The target is a ParB/Sulfiredoxin domain-containing protein from Thermofilum.

Target sequence: MRGYWLQSKNNIELCAISELRPHEECEQDRLMTLLASIVKDGVLKKPIAVDKGTRVILDGHHRFEALKCLGCRYIPCIMFNYKSPLILVKSFGDGKNIPKEQVLKAGLSGKLFPPKTTKHLVFTWKGLVHISRFEPDINIELELLR

Starting antibody Fv, numbered sequentially along each chain: VH: QVQLQESGPGLVKPSETLSLTCTVSGFSVEDSWWHWVRQAPGKGLEWLGVIAPNIQDEYNTPFTSRLTISVDTSKNQFSLKLSSVTAADTAVYYCARSRNISLSHWGQGTLVTVSS VL: EIVLTQSPDFQSVTPKEKVTITCRASQSTDDDHHWYQQKPDQSPKLLIKHGSGLESGIPSRFSGSGSGTDFTLTINSLEAEDAATYYCQQLDGNGFTFGQGTKLEIK

Modelled complex:
């Protein structure tokens, strides 16, 4: 049985940070903590999740901003087809579904949601899981991302 | 309306490879988890494995060395290959669909007999 | 590995009666149980999902309940068309596992 991508067949790409579109603002204290951790470790532990068609970031906004602050040019991305009905978006607040169109509008317009607005989930054959379960440990050296 | 239809040879010789295709209509093969389940004559249901395109596949432990499940997105089909078959592999083979664990849609089944 | 043991294996039943089929897991990983109906020469059909959820198009006389290792499918006021074999199913850590089946026949 294969599965170091959480048994996903998605490819990891090195994407130019300038081509990626966040949809949600970061929490500054968590960004600073993550940034310190990345500097200490010298690696980025996990790729971020991105829609292949639009380059809108689905998960990993803090990792994206941290690498941007460090002056990196590239970030490893797991590419998803965001149109897939296997991907579901819920509000952290009330738990209701958020239309994917609204997430894409936020990313494409640059008018970001506040922090902790969206929760991206994936239907797996074992149930519904957070999209981060598809982000494997890669531990890529920061020097390769400059 | 989602429909699943199994197809393939109904007779396979021992030691050869059993090969079946499930054609999916009414839905994209890219939008669900696709399973193979079999049922030996007079016996219960046995789960074989599952796939979703570009995400993962997984096989029931007894079959990991013999079973391959694959997807052809251009034909909206997924397939089963079971190598080195014996008479114990004689069964009705079903393809099935899930989105959240439960197998909500099933094909009509196809009998495959393993015989000399 | 979980073994699902159904009881009874076979039951001859009278229309309009209440029928109860049990499924016992050899160990519990969660309470997420599913039930399927298979009429002679037909594919299985999902009846109950996620313990007690009635699948769309399934008559309300069917219900599911239970927790831990013991789960129940109930048919309130049996119909002749309910003669079939019933299977429980649960997610094992290594895949799906099915009970051995319970065959219901009409007297």
């Amino acid at each position: 049985m294969r599965g170091y991508w959480l048994q996903s067949k998605n490819n990891i790409e090195l994407c130019a940070i300038s081509e990626l579109r966040p949809h949600e603002e970061c929490e500054q204290d968590r960004l600073m903590t993550l940034l310190a951790s990345i500097v200490k470790d010298g690696v980025l532990k996990k790729p971020i999740a991105v829609d292949k068609g639009t380059r809108v970031i689905l998960d990993g906004h803090h990792r994206f901003e941290a690498l941007k602050c460090l002056g990196c040019r590239y970030i490893p991305c797991i590419m998803f087809n965001y149109k897939s009905p296997l991907i579901l978006v819920k509000s952290f607040g009330d738990g209701k579904n958020i239309p994917k169109e609204q997430v894409l509008k936020a990313g494409l317009s640059g008018k970001l949601f506040p922090p902790k607005t969206t929760k991206h989930l994936v239907f797996t054959w074992k149930g519904l899981v957070h999209i981060s379960r598809f982000e494997p440990d890669i531990n890529i050296e920061l020097e390769l991302l400059r | 309306q989602v429909q699943l239809q199994e197809s393939g040879p109904g007779l396979v010789k021992p030691s050869e490879t059993l090969s079946l295709t499930c054609t999916v209509s009414g839905f994209s093969v890219e939008d669900s988890w696709w399973h193979w389940v079999r049922q030996a004559p007079g016996k219960g249901l046995e789960w074989l494995g599952v796939i979703a395109p570009n995400i993962q596949d997984e096989y029931n432990t007894p079959f990991t060395s013999r079973l391959t499940i694959s997807v052809d997105t251009s034909k909206n089909q997924f397939s089963l290959k079971l190598s080195s078959v014996t008479a114990a592999d004689t069964a009705v083979y079903y393809c099935a669909r899930s989105r959240n664990i439960s197998l909500s849609h099933w094909g009509q089944g196809t009998l495959v007999t393993v015989s000399s | 590995e979980i073994v699902l043991t159904q009881s009874p294996d076979f039951q001859s039943v009278t229309p309009k009666e209440k029928v109860t089929i049990t499924c016992r897991a050899s160990q519990s990983t969660d309470d997420d149980h599913h039930w399927y109906q298979q009429k002679p020469d037909q594919s299985p059909k999902l009846l109950i999902k996620h313990g007690s959820g009635l699948e769309s198009g399934i008559p309300s006389r069917f219900s599911g309940s239970g927790s831990g290792t013991d789960f129940t499918l109930t048919i309130n006021s049996l119909e002749a068309e309910d003669a079939a074999t019933y299977y429980c199913q649960q997610l094992d850590g290594n895949g799906f596992t099915f009970g051995q089946g319970t065959k219901l026949e009409i007297k």

All structures and binding effects described here were predicted by computation, and none was measured.

The first design was heavy p.Asn100Phe/light p.Gly93Val, and its predicted binding was weaker than that of the starting antibody, which remained the current lead. Heavy Asn100 in CDR-H3 had rested against target Phe123, while light Gly93 in CDR-L3 had grazed target Lys126. The variant could not be placed on the target with confidence. Both swaps added bulk, so crowding was a plausible cause, though neither could be singled out.

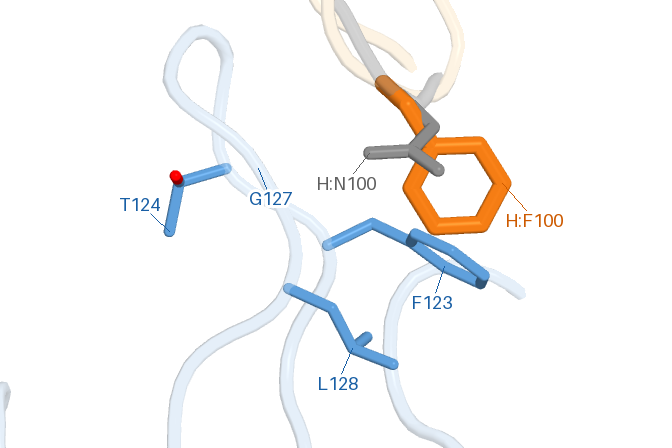
Heavy p.Asn100Phe is overlaid on the earlier pose near target Phe123, Thr124 and Gly127, with the old side chain gray, the new one orange and target residues blue. Each close-up shows one of several predicted models, with close polar atoms joined by dashes; the text follows the consensus of the predictions, so the two can differ.

With heavy p.Asn54Ser/heavy p.Ile55Leu/light p.Phe96Met introduced, the computed affinity fell, and the swaps were dropped. In CDR-H2, heavy Asn54 had formed backbone hydrogen bonds with target Lys9 and Asn10, and heavy Ile55 had bonded likewise with target Lys9 while leaning on target Phe134. Light Phe96 had lain against target Trp125. No reliable pose emerged. Replacing that phenylalanine with a flexible methionine may have cost useful aromatic packing.

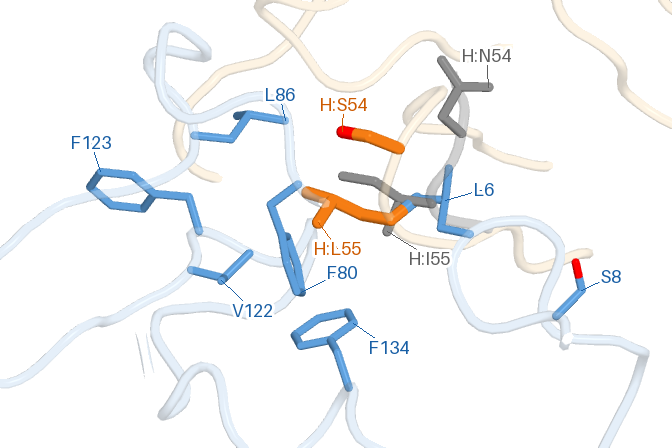
Heavy p.Asn54Ser/heavy p.Ile55Leu is shown with target Leu6, Phe80, Val122 and Phe134.

Heavy p.Ala52Asn/heavy p.Ile55Leu/light p.Leu91Asn left the modelled hold on the target far tighter, and this design became the current lead. Light Leu91 had packed against target Trp125 and Lys126; asparagine kept only the lysine contact but added a hydrogen bond to its backbone. Heavy Leu55 gave up the bond to target Lys9 and sat against target Gln7 and Phe134, while heavy Asn52 just reached target Leu86, where alanine had made no steady contact. Elsewhere, heavy Gln56 met target Trp125, and heavy Arg99 traded target Pro85 for Phe123. An amide can satisfy a backbone polar group as leucine cannot, which may have helped, but the gain belonged to the three swaps together.

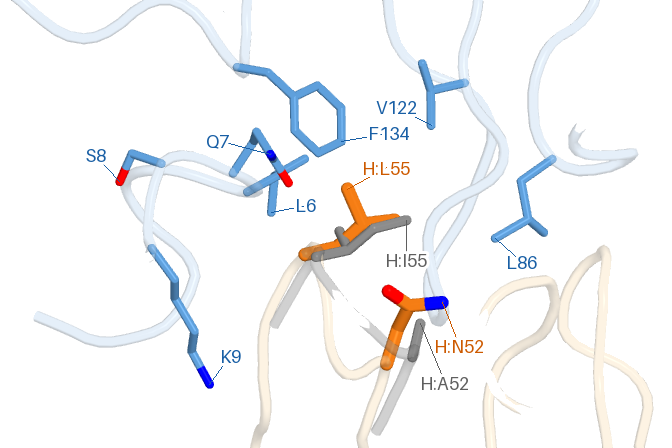
Heavy p.Ala52Asn/heavy p.Ile55Leu is shown with target Gln7, Lys9, Leu86 and Phe134.

The next design assessed was heavy p.Asp31Tyr/light p.Gly95Ser, and its predicted binding was stronger than that of the current lead, which it replaced. In CDR-H1, heavy Tyr31 covered target Ser84 and Pro85 as aspartate had, and light Ser95 brushed target Trp125 as glycine had. The new contact lay elsewhere, a salt bridge from heavy Asp57 to target Lys9. An aromatic ring probably suited the nonpolar face of proline better than a carboxylate did, although its share could not be separated from those of the serine and the bridge.

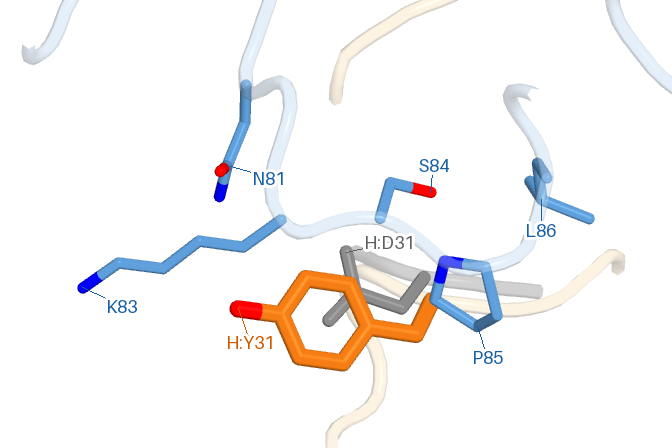
Heavy p.Asp31Tyr appears beside target Lys83, Ser84, Pro85 and Leu86.

With heavy p.Asp57Ile/light p.Ser95Thr in place, the expected affinity dropped, and the current lead was kept. Heavy Ile57 exchanged the salt bridge to target Lys9 for a backbone hydrogen bond with target Tyr4. Light Thr95 lost the faint contact with target Trp125, and light Asn91 no longer bonded to the backbone of target Lys126. The new bond apparently did not make up for the polar contacts given away.

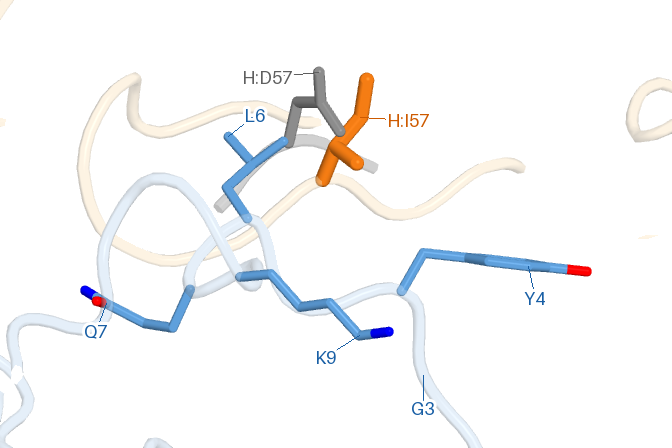
Heavy p.Asp57Ile is drawn with target Tyr4, Gln7 and Lys9.

Heavy p.Asn54Ser/heavy p.Tyr59Val left the predicted hold about as it was, and the design was not adopted. Heavy Ser54 made a backbone hydrogen bond with target Lys9, which asparagine had only skimmed in the current lead. Heavy position 59 had no steady contact as either tyrosine or valine. Both sites seemed tolerant. Since heavy Ser54 and Leu55 had now each appeared without a net penalty, light Met96 became the likeliest suspect in the second design, though the backgrounds differed.

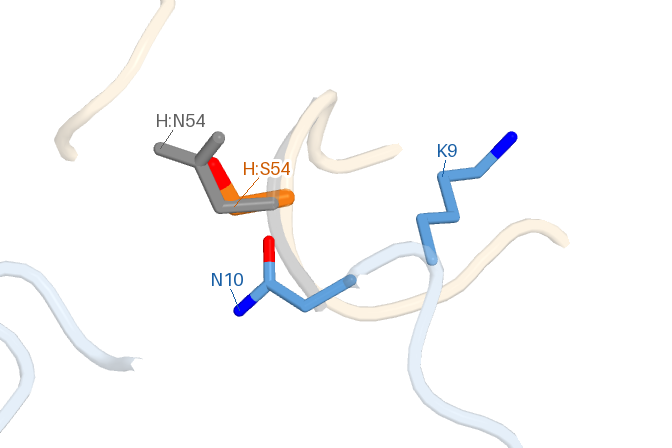
Heavy p.Asn54Ser appears beside target Lys9 and Asn10.

For the heavy p.Glu30His/heavy p.Val50Phe/heavy p.Gln56Pro design, computed binding was far weaker than that of the current lead. Heavy Val50 and Gln56 had both packed against target Trp125, whereas heavy Glu30 had only grazed target Asn81. The variant had no dependable pose. Phenylalanine may have taken space that the tryptophan needed, and proline may have distorted CDR-H2 by restricting its backbone.

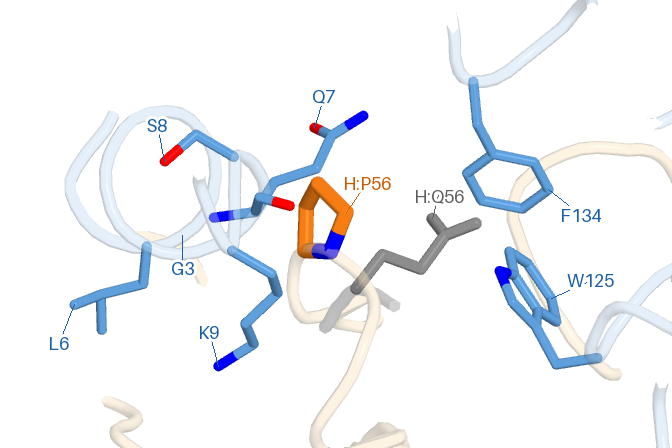
Heavy p.Gln56Pro is overlaid on the earlier pose near target Lys9, Trp125 and Phe134.

Once heavy p.Arg99Val/heavy p.Ile101Tyr was introduced, the predicted affinity fell steeply. In CDR-H3, heavy Arg99 had made marginal contact with target Leu86 and Phe123, and heavy Ile101 had fitted against target Lys126 and Gly127. No trustworthy complex was obtained. Packing against a glycine means lying close to its backbone, so this spot may have depended on the particular shape of isoleucine, although losing the arginine could also have mattered.

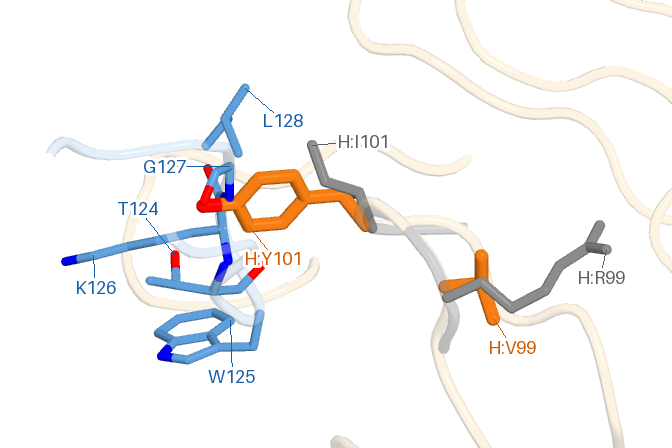
Heavy p.Arg99Val/heavy p.Ile101Tyr is overlaid on the earlier pose along target Thr124 to Leu128.

Heavy p.Tyr31Ile/heavy p.Ile51Tyr/heavy p.Ile101Phe made the modelled hold much looser than the current lead's. The swaps removed the ring over target Ser84 and Pro85, enlarged a CDR-H2 residue that had scarcely reached target Lys9, and again replaced the isoleucine beside target Lys126 and Gly127. The pose was too uncertain to give new contacts. A second setback involving a ring at heavy position 101 supported the idea of a shape requirement without proving it.

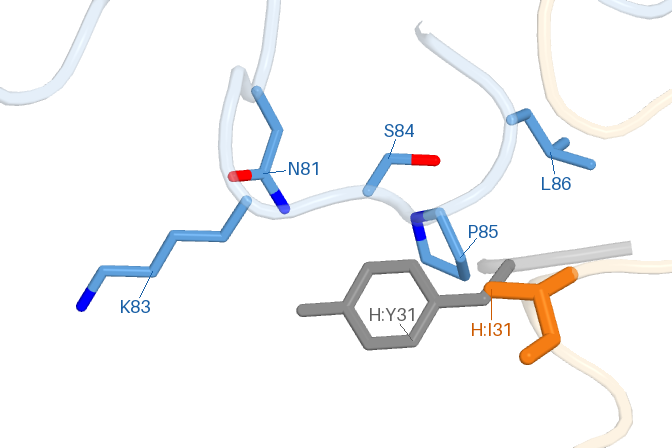
Heavy p.Tyr31Ile is shown with target Asn81, Ser84, Pro85 and Leu86.

Heavy p.Glu30Ile/heavy p.Leu55Lys/light p.Phe96Tyr was assessed next, and its expected binding was far weaker than that of the current lead. In the lead, heavy Leu55 lay against target Phe80 and Phe134, light Phe96 met target Trp125, and heavy Glu30 was at the fringe by target Asn81. The variant could not be positioned reliably. Putting a charged amine among nonpolar rings was probably costly, and the added tyrosine hydroxyl may have lacked room or a partner.

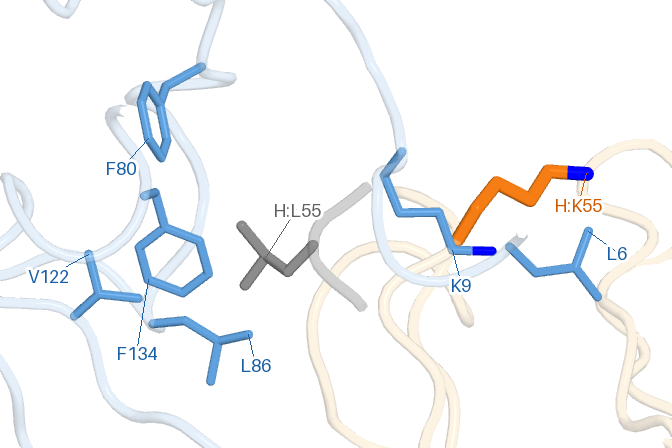
Heavy p.Leu55Lys is overlaid on the earlier pose near target Phe80, Val122 and Phe134.

With heavy p.Phe27Lys/heavy p.Tyr31Met introduced, the computed affinity declined. Heavy Lys27 lost the slight contact that phenylalanine had made with target Pro85, while heavy Met31 still packed against target Ser84 and Pro85. So small a change in contacts explained little. Methionine may have covered the proline less well than a flat ring, or heavy Phe27 may have been supporting the shape of CDR-H1.

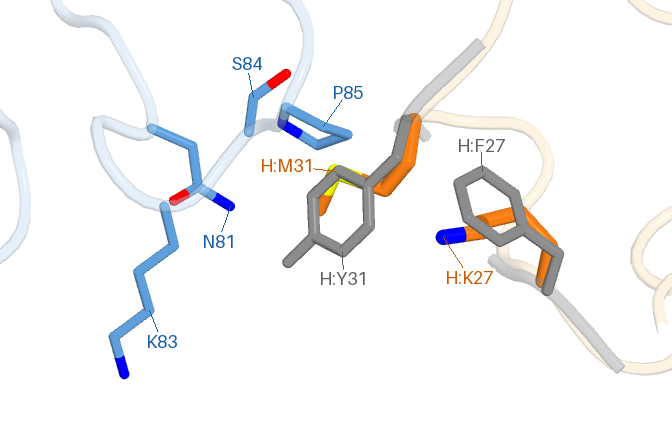
Heavy p.Phe27Lys/heavy p.Tyr31Met is drawn with target Asn81, Lys83, Ser84 and Pro85.

Heavy p.Ser32Thr/heavy p.Gln56Tyr/light p.Asn94Asp left the predicted grip far looser than that of the current lead. Heavy Gln56 had flanked target Trp125, light Asn94 had brushed the same residue, and heavy Ser32 had just touched target Leu86. With no credible pose, the cause stayed open. A bulky ring and a new negative charge near the target tryptophan could each have disturbed its surroundings.

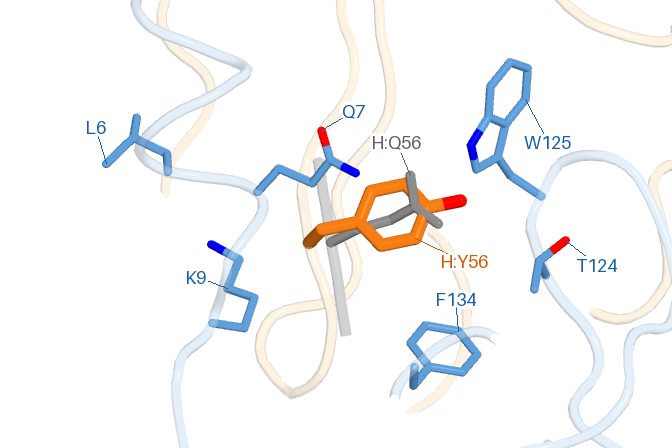
Heavy p.Gln56Tyr is overlaid on the earlier pose near target Thr124, Trp125 and Phe134.

In the heavy p.Trp33Phe/heavy p.Ile101Leu design, modelled binding was much weaker than in the current lead. Heavy Trp33 in CDR-H1 had spanned target Leu86, Thr124 and Trp125 and hydrogen-bonded to the backbone of target Phe123, while heavy Ile101 had met target Lys126 and Gly127. Although both swaps were conservative, no convincing pose remained. Phenylalanine lacks the reach and the NH donor of an indole, and leucine branches at a different carbon, so hydrophobicity alone seemed insufficient at one or both sites.

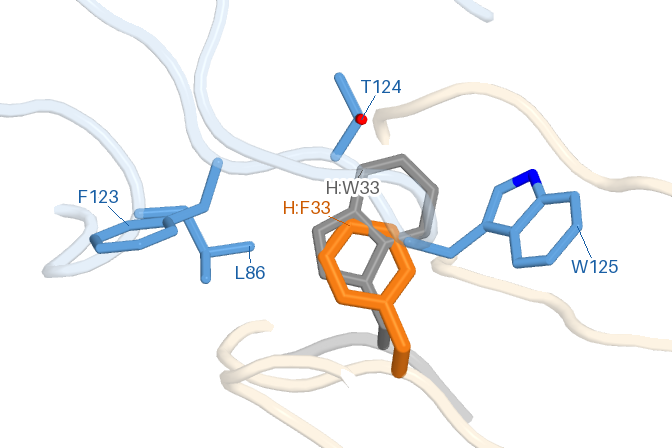
Heavy p.Trp33Phe appears with target Leu86, Phe123, Thr124 and Trp125.

After heavy p.Tyr31Arg/heavy p.Ser32Ile/heavy p.Asp57Glu went in, the predicted affinity dropped sharply. The antibody shifted on the target. Heavy Arg31 kept target Pro85 but lost Ser84, and heavy Ile32 grazed target Leu86 as serine had. Heavy Glu57 retained the negative charge, yet lost the salt bridge to target Lys9 and found no other steady partner. The bridge may have needed the shorter aspartate, or the CDR-H1 swaps may have moved it out of reach.

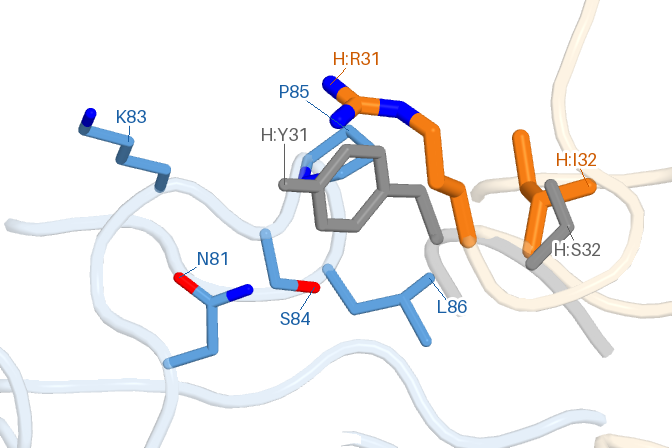
Heavy p.Tyr31Arg/heavy p.Ser32Ile is shown with target Lys83, Ser84, Pro85 and Leu86.

Heavy p.Leu55Arg/heavy p.Tyr59Pro greatly loosened the computed hold relative to the current lead. Heavy Leu55 had packed against target Phe80 and Phe134, heavy Tyr59 had lacked a steady partner, and the variant's placement was unreliable. As with lysine earlier, a positive charge probably suited that aromatic patch poorly. Valine had seemed acceptable at heavy position 59, but proline could have strained the backbone there.

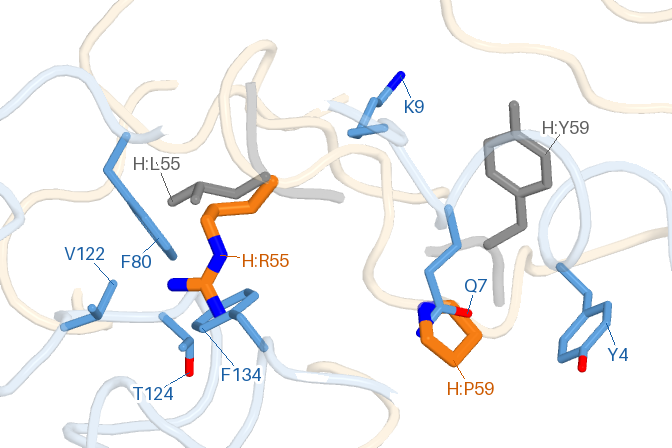
Heavy p.Leu55Arg/heavy p.Tyr59Pro is overlaid on the earlier pose near target Tyr4, Phe80 and Phe134.

The heavy p.Trp33Met/light p.Asn94Met design followed, and its predicted binding was far weaker than that of the current lead. It removed the indole that had bonded to the backbone of target Phe123 and packed across target Leu86, Thr124 and Trp125, along with an asparagine that only skimmed target Trp125. No pose could be trusted. Heavy Trp33 seemed the more serious loss, since methionine, like phenylalanine, could supply neither its broad surface nor its hydrogen bond.

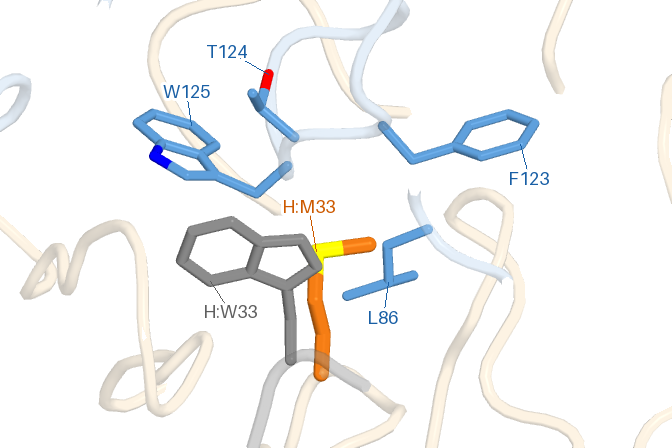
Heavy p.Trp33Met is drawn with target Leu86, Phe123, Thr124 and Trp125.

With heavy p.Ile51Gln/heavy p.Glu58Thr introduced, the expected affinity fell. Heavy Thr58 kept the packing that glutamate had made against target Trp125 and added a hydrogen bond to it, and heavy Asn52 gained a backbone hydrogen bond to target Lys9. Heavy Gln51 lost only a faint contact with that lysine. These contacts did not account for the result; one possibility was that heavy Ile51 had helped stabilize CDR-H2 from within.

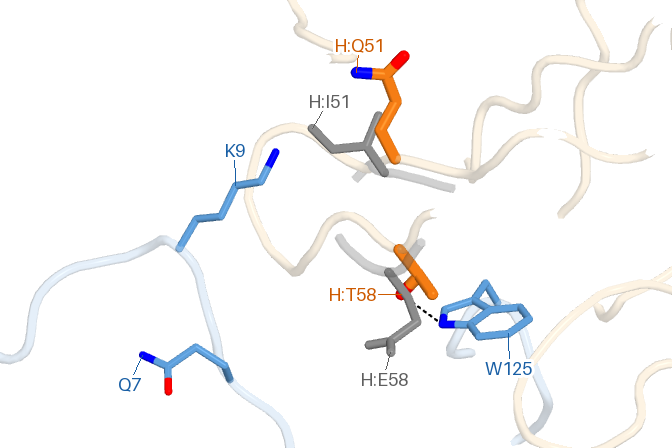
Heavy p.Ile51Gln/heavy p.Glu58Thr is shown with target Gln7, Lys9 and Trp125.

The best design overall was the fourth, which carried heavy p.Asp31Tyr/heavy p.Ala52Asn/heavy p.Ile55Leu/light p.Leu91Asn/light p.Gly95Ser. It was predicted to bind far better than the starting antibody, with moderate confidence in the modelled interface.

Final sequence: VH: QVQLQESGPGLVKPSETLSLTCTVSGFSVEYSWWHWVRQAPGKGLEWLGVINPNLQDEYNTPFTSRLTISVDTSKNQFSLKLSSVTAADTAVYYCARSRNISLSHWGQGTLVTVSS VL: EIVLTQSPDFQSVTPKEKVTITCRASQSTDDDHHWYQQKPDQSPKLLIKHGSGLESGIPSRFSGSGSGTDFTLTINSLEAEDAATYYCQQNDGNSFTFGQGTKLEIK

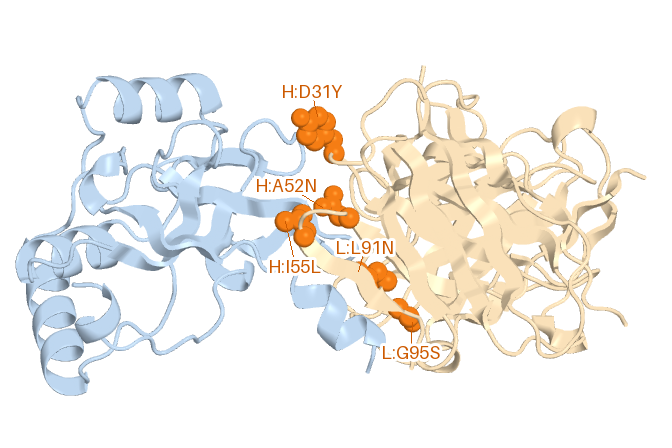
The whole final complex is shown with the target pale blue, the antibody pale orange and the side chains that differ from the start as orange spheres.

The predictions favored a binder built around target Phe123 to Gly127. Target Trp125 was surrounded by heavy Trp33, Trp47, Val50, Gln56 and Glu58 and light Phe96, with heavy Trp33 also bonding to the target backbone. Beside it, they favored heavy Asn100 against target Phe123, isoleucine at heavy position 101, and a small amide at light position 91, which joined light Gly93 in hydrogen bonding to target Lys126. Farther out, they favored an aromatic ring at heavy position 31 over target Pro85, an aliphatic side chain at heavy position 55 against target Phe80 and Phe134, and aspartate at heavy position 57 opposite target Lys9. Heavy positions 54 and 59 appeared to allow some variation.

The predictions disfavored designs that replaced heavy Trp33, heavy Ile101 or light Phe96, put a positive charge at heavy position 55, added bulk around target Trp125, or brought new prolines into CDR-H2. Because every design combined swaps, each of these preferences remained an inference from groups of changes.